Client: My target is a DUF3791 domain-containing protein from Clostridia: MINEKEMDFVVYCVENLANYINEDSVKVFDLLDENELIEGYILKFYDILHTQGKVWIVEDLVEQLEKSGCDEYVSK

My starting nanobody is: QVQLVESGGGLVQAGGSLRLSCAASGFIFGLYINWWYRQAPGKEREWVAAILSGKRFTWYADSVKGRFTISRDNAKNTVYLQMNSLKPEDTAVYYCNVRRITDDFDPYDYWGQGTQVTVSA

Computed backbone of the complex, before any changes:
């Protein structure tokens, strides 16, 4: 079952990615969710991802979006 | 400054329903989570339901799943907790919370004062 720490981590990932690509957090959440990266990636691999540093996570999420064909949103 | 005010608590018979409201004053920027927590006498505060701001992405504790529904009215800046099929073990003070996480993982919490829910057998 998803717990408080996992839910907080989702928001943390979204906020950091939004800052990195200079975009609105709500739009970044939608982008990740539309590509099944909220439940299918961030939450699924929480145990591994939450141990990584901020820069690593942001770069990894950019890579996941690029794999999903979202290059024009994240390449800044 | 954000202030949260809960309402809608009261005394209800088992099997009944209540709807709690949490009105927020002030503006909260960005992405945040609205939570409902509850605390029964002598017990630890526990989360019950959550909704992500501006989205319909919701979570429920196993103990209330299927009976409680969290929702948000953005125009009124108000979060609701619809509680159906209430049981005596749902008796608690219910608290509204807004939690925001910054990019430095530095959480803010805003708490309401709580509203009492009492479910009699």
């Amino acid at each position: 079952m998803i717990n408080e720490k996992e839910m907080d981590f989702v928001v943390y990932c979204v906020e950091n990615l939004a800052n990195y690509i200079n975009e609105d957090s709500v739009k970044v959440f939608d982008l990740l969710d539309e590509n099944e990266l909220i439940e299918g990636y961030i939450l699924k691999f929480y145990d591994i991802l939450h141990t990584q540093g901020k820069v690593w996570i942001v770069e990894d999420l950019v890579e996941q979006l690029e794999k999903s064909g979202c290059d024009e949103y994240v390449s800044k | 400054q954000v202030q949260l005010v809960e309402s809608g608590g009261g005394l209800v018979q088992a099997g009944g329903s209540l709807r709690l409201s949490c009105a927020a004053s002030g503006f909260i920027f960005g992405l945040y989570i609205n939570w409902w927590y509850r605390q029964a006498p002598g017990k630890e505060r526990e989360w019950v339901a959550a909704i992500l701001s501006g989205k319909r992405f919701t979570w429920y504790a196993d103990s209330v799943k299927g009976r409680f529904t969290i929702s948000r009215d953005n125009a009124k800046n108000t979060v609701y907790l619809q509680m159906n099929s209430l049981k005596p073990e749902d008796t608690a003070v219910y608290y509204c919370n807004v939690r925001r996480i910054t990019d430095d993982f530095d959480p803010y919490d805003y708490w309401g004062q709580g509203t009492q829910v009492t479910v009699s057998a």

What does the site look like?

Consultant: It is mostly helical, with a hydrophobic patch around target M7, V11 and F29, and acidic residues including target E4, D8 and E15. All structures and binding outcomes here are computed, not measured. Numbering runs sequentially along each chain, without an antibody scheme, and residues are the binder's unless I say target. Each step modifies the baseline, the best design so far, and only improvements carry forward.

Client: Is the variant with F to L at position 57 predicted to bind better?

Consultant: Yes, predicted better, so it becomes the baseline. This CDR2 residue keeps target F29 but leaves target I38 and E39, while R100 gains a salt bridge to target E15. The benefit may come from that wider adjustment.

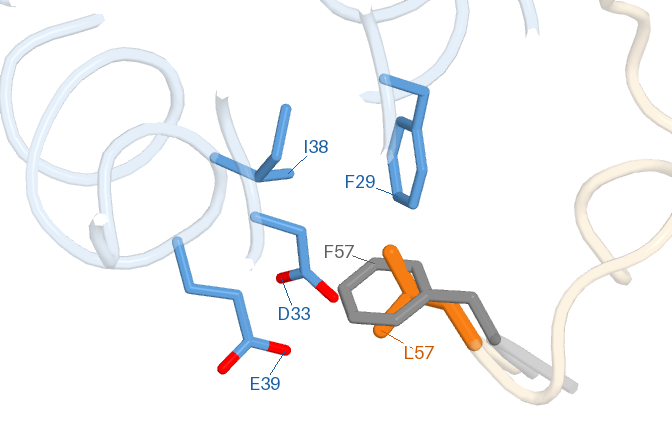
F to L at position 57 near target F29, I38 and E39, with the old side chain gray, the new orange and target residues blue. In every panel, a dashed line is a polar contact in that particular model; some don't hold up in repeat predictions, and the text doesn't count them.

Client: Does binding survive Y to M at position 32 and D to F at position 104 intact?

Consultant: No, it is predicted to weaken sharply. Y32 in CDR1 and D104 in CDR3 only graze the target, and the variant has no reliable pose, so contacts cannot explain the loss.

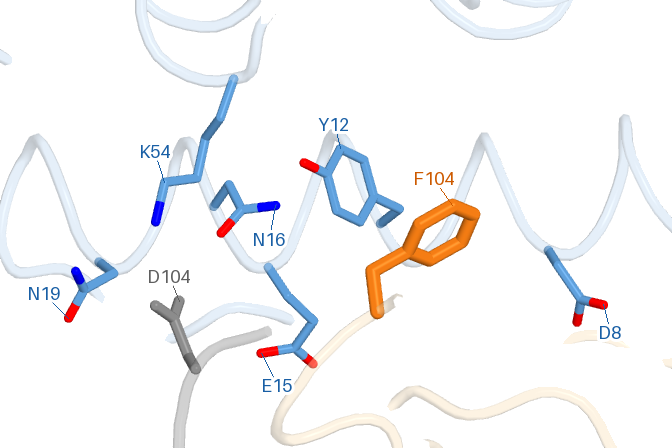
D to F at position 104, overlaid on the baseline pose near target N16, N19 and K54.

Client: I'm worried R to K at position 99 and R to N at position 100 might wreck binding. Should I be?

Consultant: Yes, binding is predicted to worsen greatly, with no dependable pose. In the baseline's CDR3, R99 pairs with target E4 and D8, and R100 with target E15. Shortening one side chain and neutralizing the other may disrupt those salt bridges.

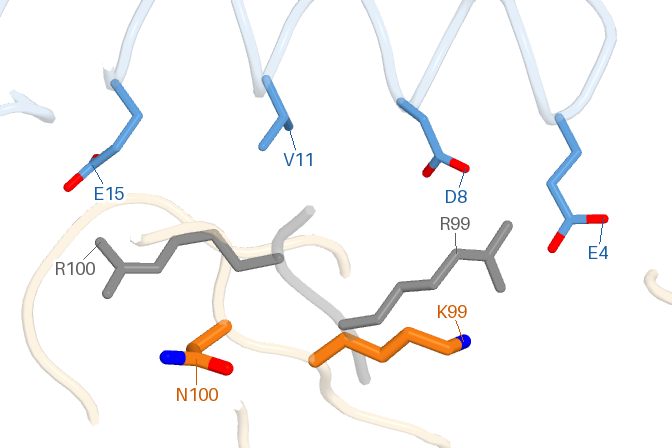
R to K at position 99 and R to N at position 100, near target E4, D8 and E15.

Client: Is L to V at position 52 with I to V at position 101 an improvement or a regression?

Consultant: A predicted improvement, and both carry forward. V52 in CDR2 still meets target F29, V101 in CDR3 still meets target D8, and L57 picks up target E39. Smaller side chains may let the loops settle better.

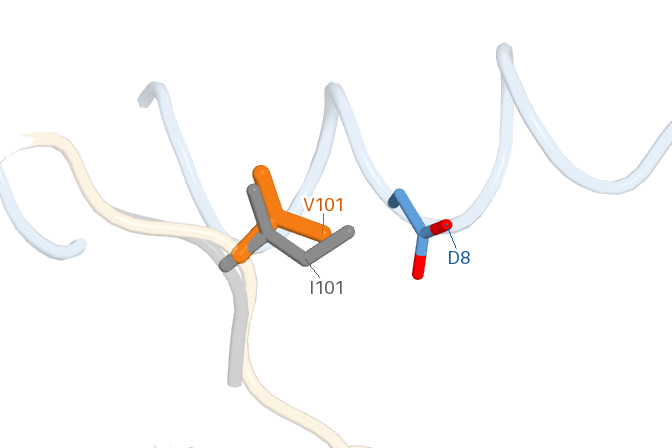
I to V at position 101 beside target D8.

Client: Do R to L at position 56 and L to I at position 57 make a better binder?

Consultant: No, predicted worse. Position 56 in CDR2 makes no lasting contact either way, while I57 keeps target F29 and loses target E39. Isoleucine's branch near the backbone may fit less well.

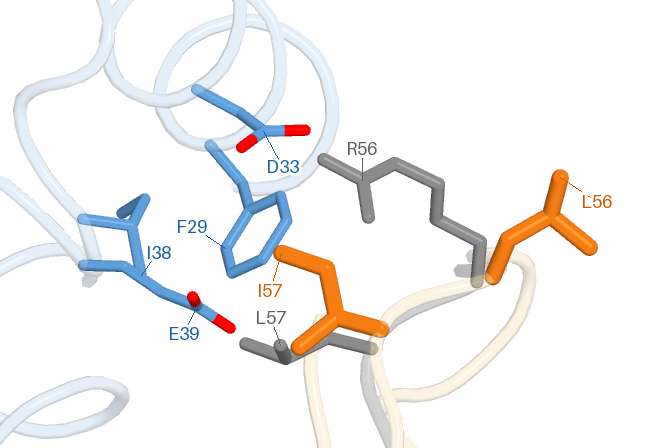
R to L at position 56 and L to I at position 57, near target F29 and E39.

Client: Does binding survive Y to M at position 32 and R to H at position 56?

Consultant: No, predicted binding falls steeply. H56 gains a hydrogen bond to target D33, but position 32 loses its light touch on target V11, and R100 stops packing against target V11 and E15. Both variants containing M32 fare badly, so Y32 may support the loops, though neither isolates it.

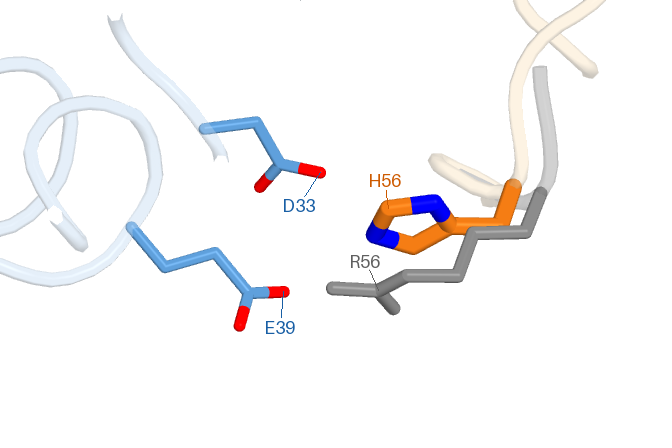
R to H at position 56 near target D33 and E39.

Client: Should I worry about S to N at position 53 and P to K at position 107?

Consultant: No, they are expected to enhance binding, and both join the baseline. Neither old residue holds a contact. Now K107 in CDR3 forms a salt bridge with target D8, and N53 in CDR2 brushes target V26. The charge pairing plausibly helps, but the credit cannot be divided.

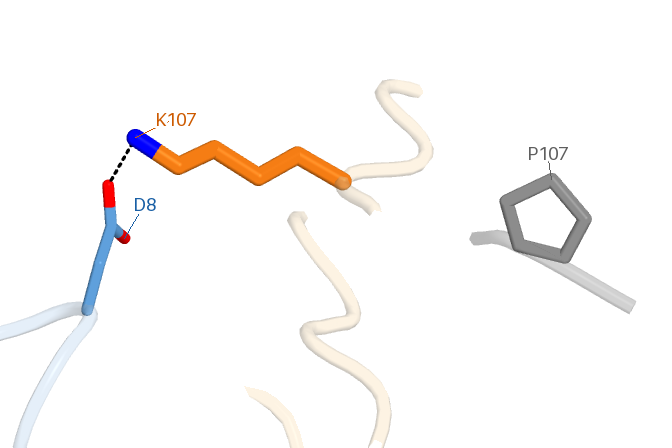
P to K at position 107 beside target D8, with the old binder overlaid on the new pose.

Client: Is V to G at position 101 with F to V at position 105 an improvement or a regression?

Consultant: A predicted regression. Together, V101 and F105 in CDR3 cover target D8, F9, V11 and Y12. Their smaller replacements hardly reach the target, so lost packing is the likely cost.

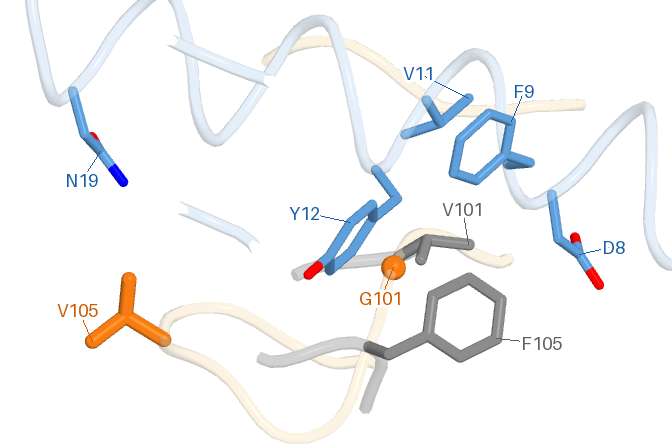
V to G at position 101 and F to V at position 105, near target D8, F9, V11 and Y12.

Client: Is binding better with L to Y at position 31 and R to A at position 56?

Consultant: No, predicted far worse, with no trustworthy pose. L31 in CDR1 nestles against target V11, V14 and F29, where tyrosine may be too bulky.

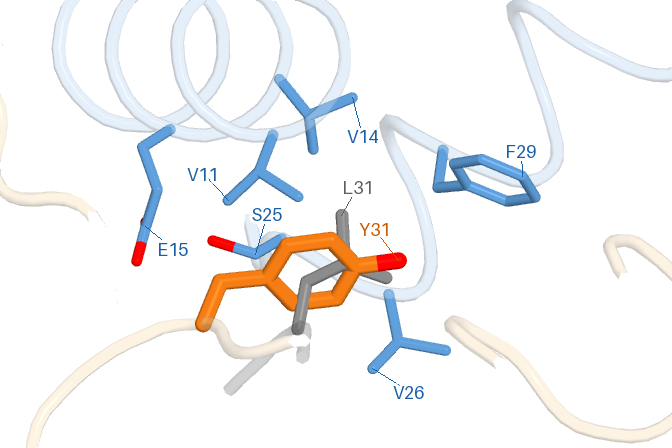
L to Y at position 31 near target V11, V14 and F29.

Client: Does binding stay intact with R to Y at position 56 and D to N at position 103?

Consultant: Yes, it is predicted about the same, so the baseline stays. Y56 makes no stable contact. N103 in CDR3 drops the hydrogen bond to target N19 but keeps backbone bonds to target N16 and K54, suggesting the charge is dispensable.

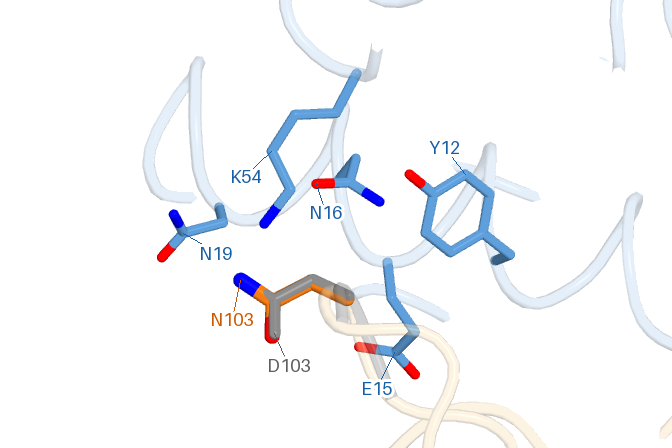
D to N at position 103 near target N16, N19 and K54.

Client: Should R to M at position 56 and V to T at position 101 worry me?

Consultant: Yes, binding is predicted to worsen. Position 56 remains unengaged. Valine rests against target D8, V11 and Y12, whereas threonine only skims target D8 and Y12. The two are similar in size, so the hydroxyl may be unwelcome.

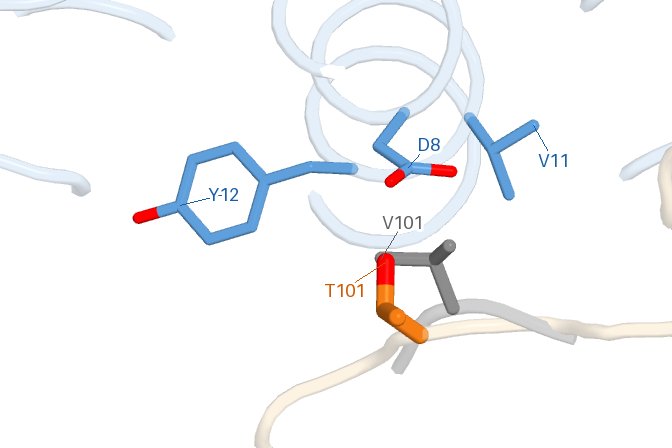
V to T at position 101 near target D8, V11 and Y12.

Client: Is L to A at position 31 with R to Q at position 56 an improvement or a regression?

Consultant: A large predicted regression, leaving the pose uncertain. Alanine is probably too short to fill leucine's place among target V11, V14 and F29.

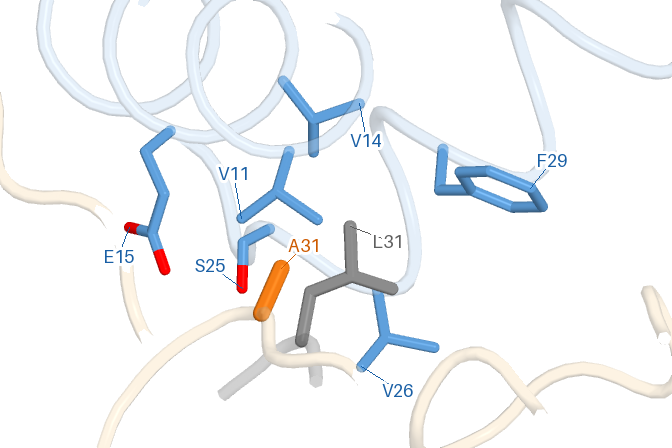
L to A at position 31 near target V11, V14 and F29.

Client: Do L to I at position 57 and V to P at position 101 give a better binder?

Consultant: No, predicted much worse. I57 loses target I38 and E39, P101 loses target Y12, and D103 loses its backbone bond to target N16. Proline may distort CDR3, though either substitution could contribute.

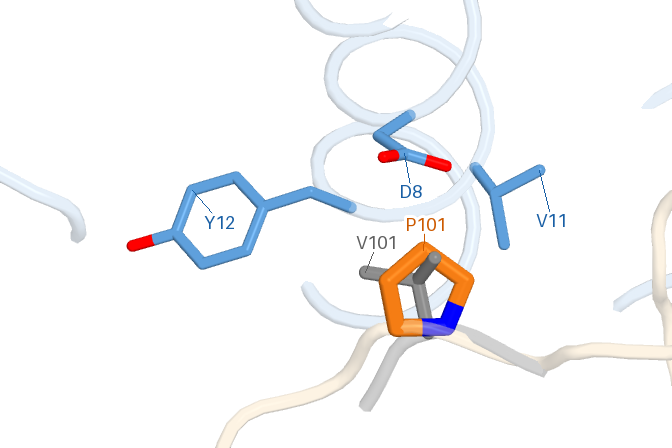
V to P at position 101 near target D8, V11 and Y12.

Client: Does binding survive L to F at position 57 and D to P at position 103 intact?

Consultant: No, it is predicted to weaken. F57 touches the same residues as leucine, while P103 gives up packing against target N16 and hydrogen bonds to target N19 and K54. Both may matter, since the first step favors leucine over phenylalanine.

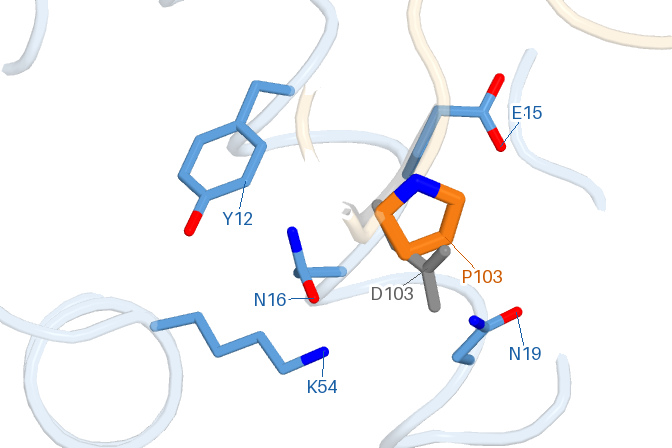
D to P at position 103 near target N16, N19 and K54.

Client: Should I be concerned about L to P at position 31 and F to I at position 105?

Consultant: Yes, expected binding drops severely, and no convincing pose emerges. Proline may disturb L31's packing and its backbone bond to target S25, while isoleucine removes the ring lying against target F9 and Y12.

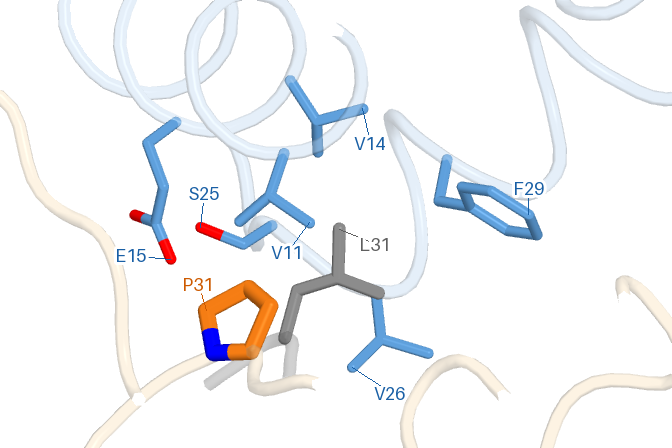
L to P at position 31 near target V11, V14, S25 and F29.

Client: Is L to K at position 31 with D to E at position 104 an improvement or a regression?

Consultant: A major predicted regression, without a reliable pose. Glutamate could in principle preserve D104's salt bridge to target K54, so I suspect the charged lysine in leucine's hydrophobic seat.

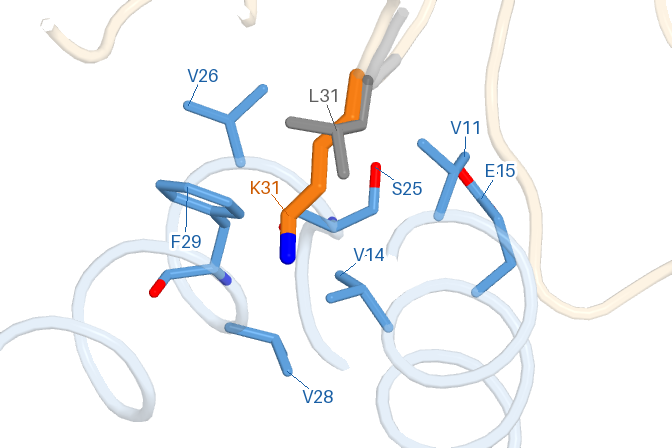
L to K at position 31, overlaid on the baseline pose near target V11, V14 and F29.

Client: Is binding better with R to G at position 56 and T to D at position 102?

Consultant: Yes, predicted better, and both enter the baseline. Their own contacts don't explain it: position 56 stays unengaged, and position 102 in CDR3 still only grazes target Y12 and E15. Elsewhere, W35 and W47 gain target I2 and K55 loses its salt bridge to target D30, suggesting a shift in seating.

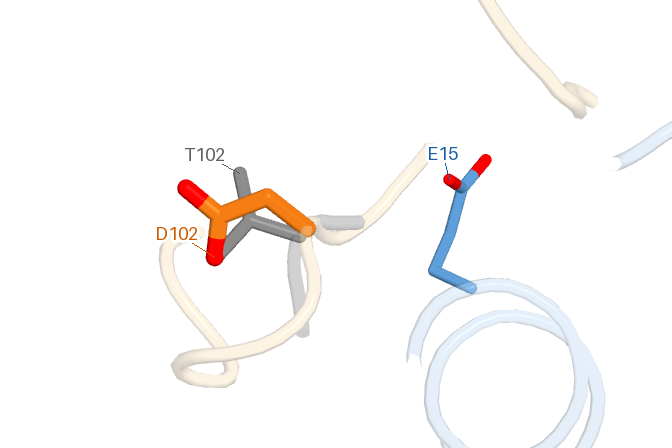
T to D at position 102 near target E15.

Client: Does binding survive G to A at position 30 and D to Y at position 103?

Consultant: Yes, predicted intact but no better, so neither is kept. A30 in CDR1 makes the same faint contacts as glycine. Y103 loses the bond to target N19 but retains backbone bonds to target N16 and K54, which seem to matter more.

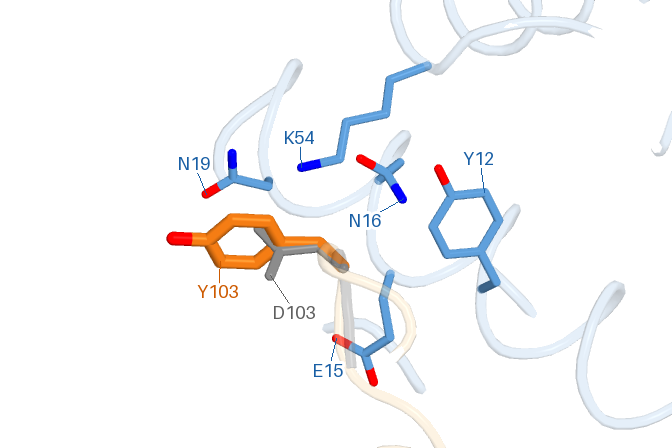
D to Y at position 103 near target N16, N19 and K54.

Client: Should I worry about R to Y at position 99 and D to E at position 103?

Consultant: Yes, binding is predicted to worsen greatly. R99 only lightly touches target E4 and D8 in this baseline, and Y99 adds a hydrogen bond to target D8. However, a positive charge disappears there, and E103 brings a negative one close to target E15. Poorer electrostatics at either position could outweigh the new bond.

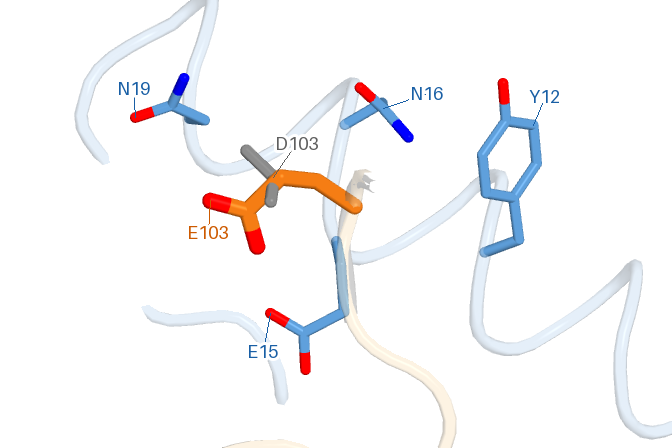
D to E at position 103 near target E15, N16 and N19.

Client: Which design is best overall?

Consultant: The current baseline, predicted to bind far better than the start, with a confidently modelled interface: QVQLVESGGGLVQAGGSLRLSCAASGFIFGLYINWWYRQAPGKEREWVAAIVNGKGLTWYADSVKGRFTISRDNAKNTVYLQMNSLKPEDTAVYYCNVRRVDDDFDKYDYWGQGTQVTVSA

It carries V52, N53, G56, L57, V101, D102 and K107.

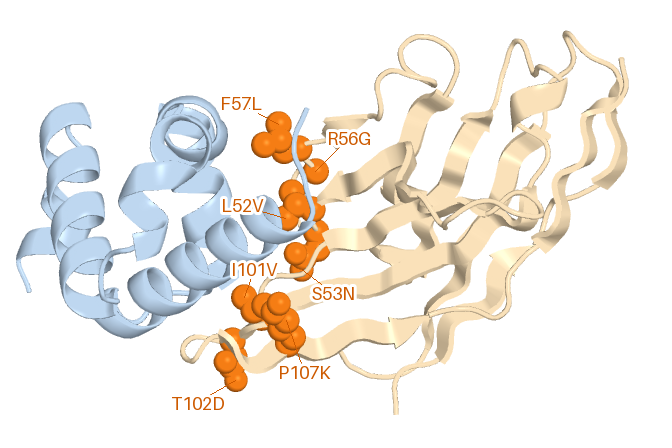
The final complex, with the target pale blue, the binder pale orange and side chains that differ from the start as orange spheres.

Client: What does this target want from a binder?

Consultant: The predictions favor well-fitted hydrophobic side chains: L31 against target V11, V14 and F29, V52 and L57 against target F29, and V101 and F105 against target D8 and Y12. I33, W35, Y37, W47 and W59 cover the target's N-terminal stretch, though no step tests them.

They also favor positive charges at positions 99, 100 and 107, facing target E4, D8 and E15, while D104 pairs with target K54. Position 103 accepts aspartate, asparagine or tyrosine with its backbone bonds intact.

They argue against replacing L31 or Y32, isoleucine at 57, glycine, threonine or proline at 101, a smaller residue at 105, and proline or glutamate at 103. Nearly every step pairs two substitutions, so these single-position lessons remain inferences.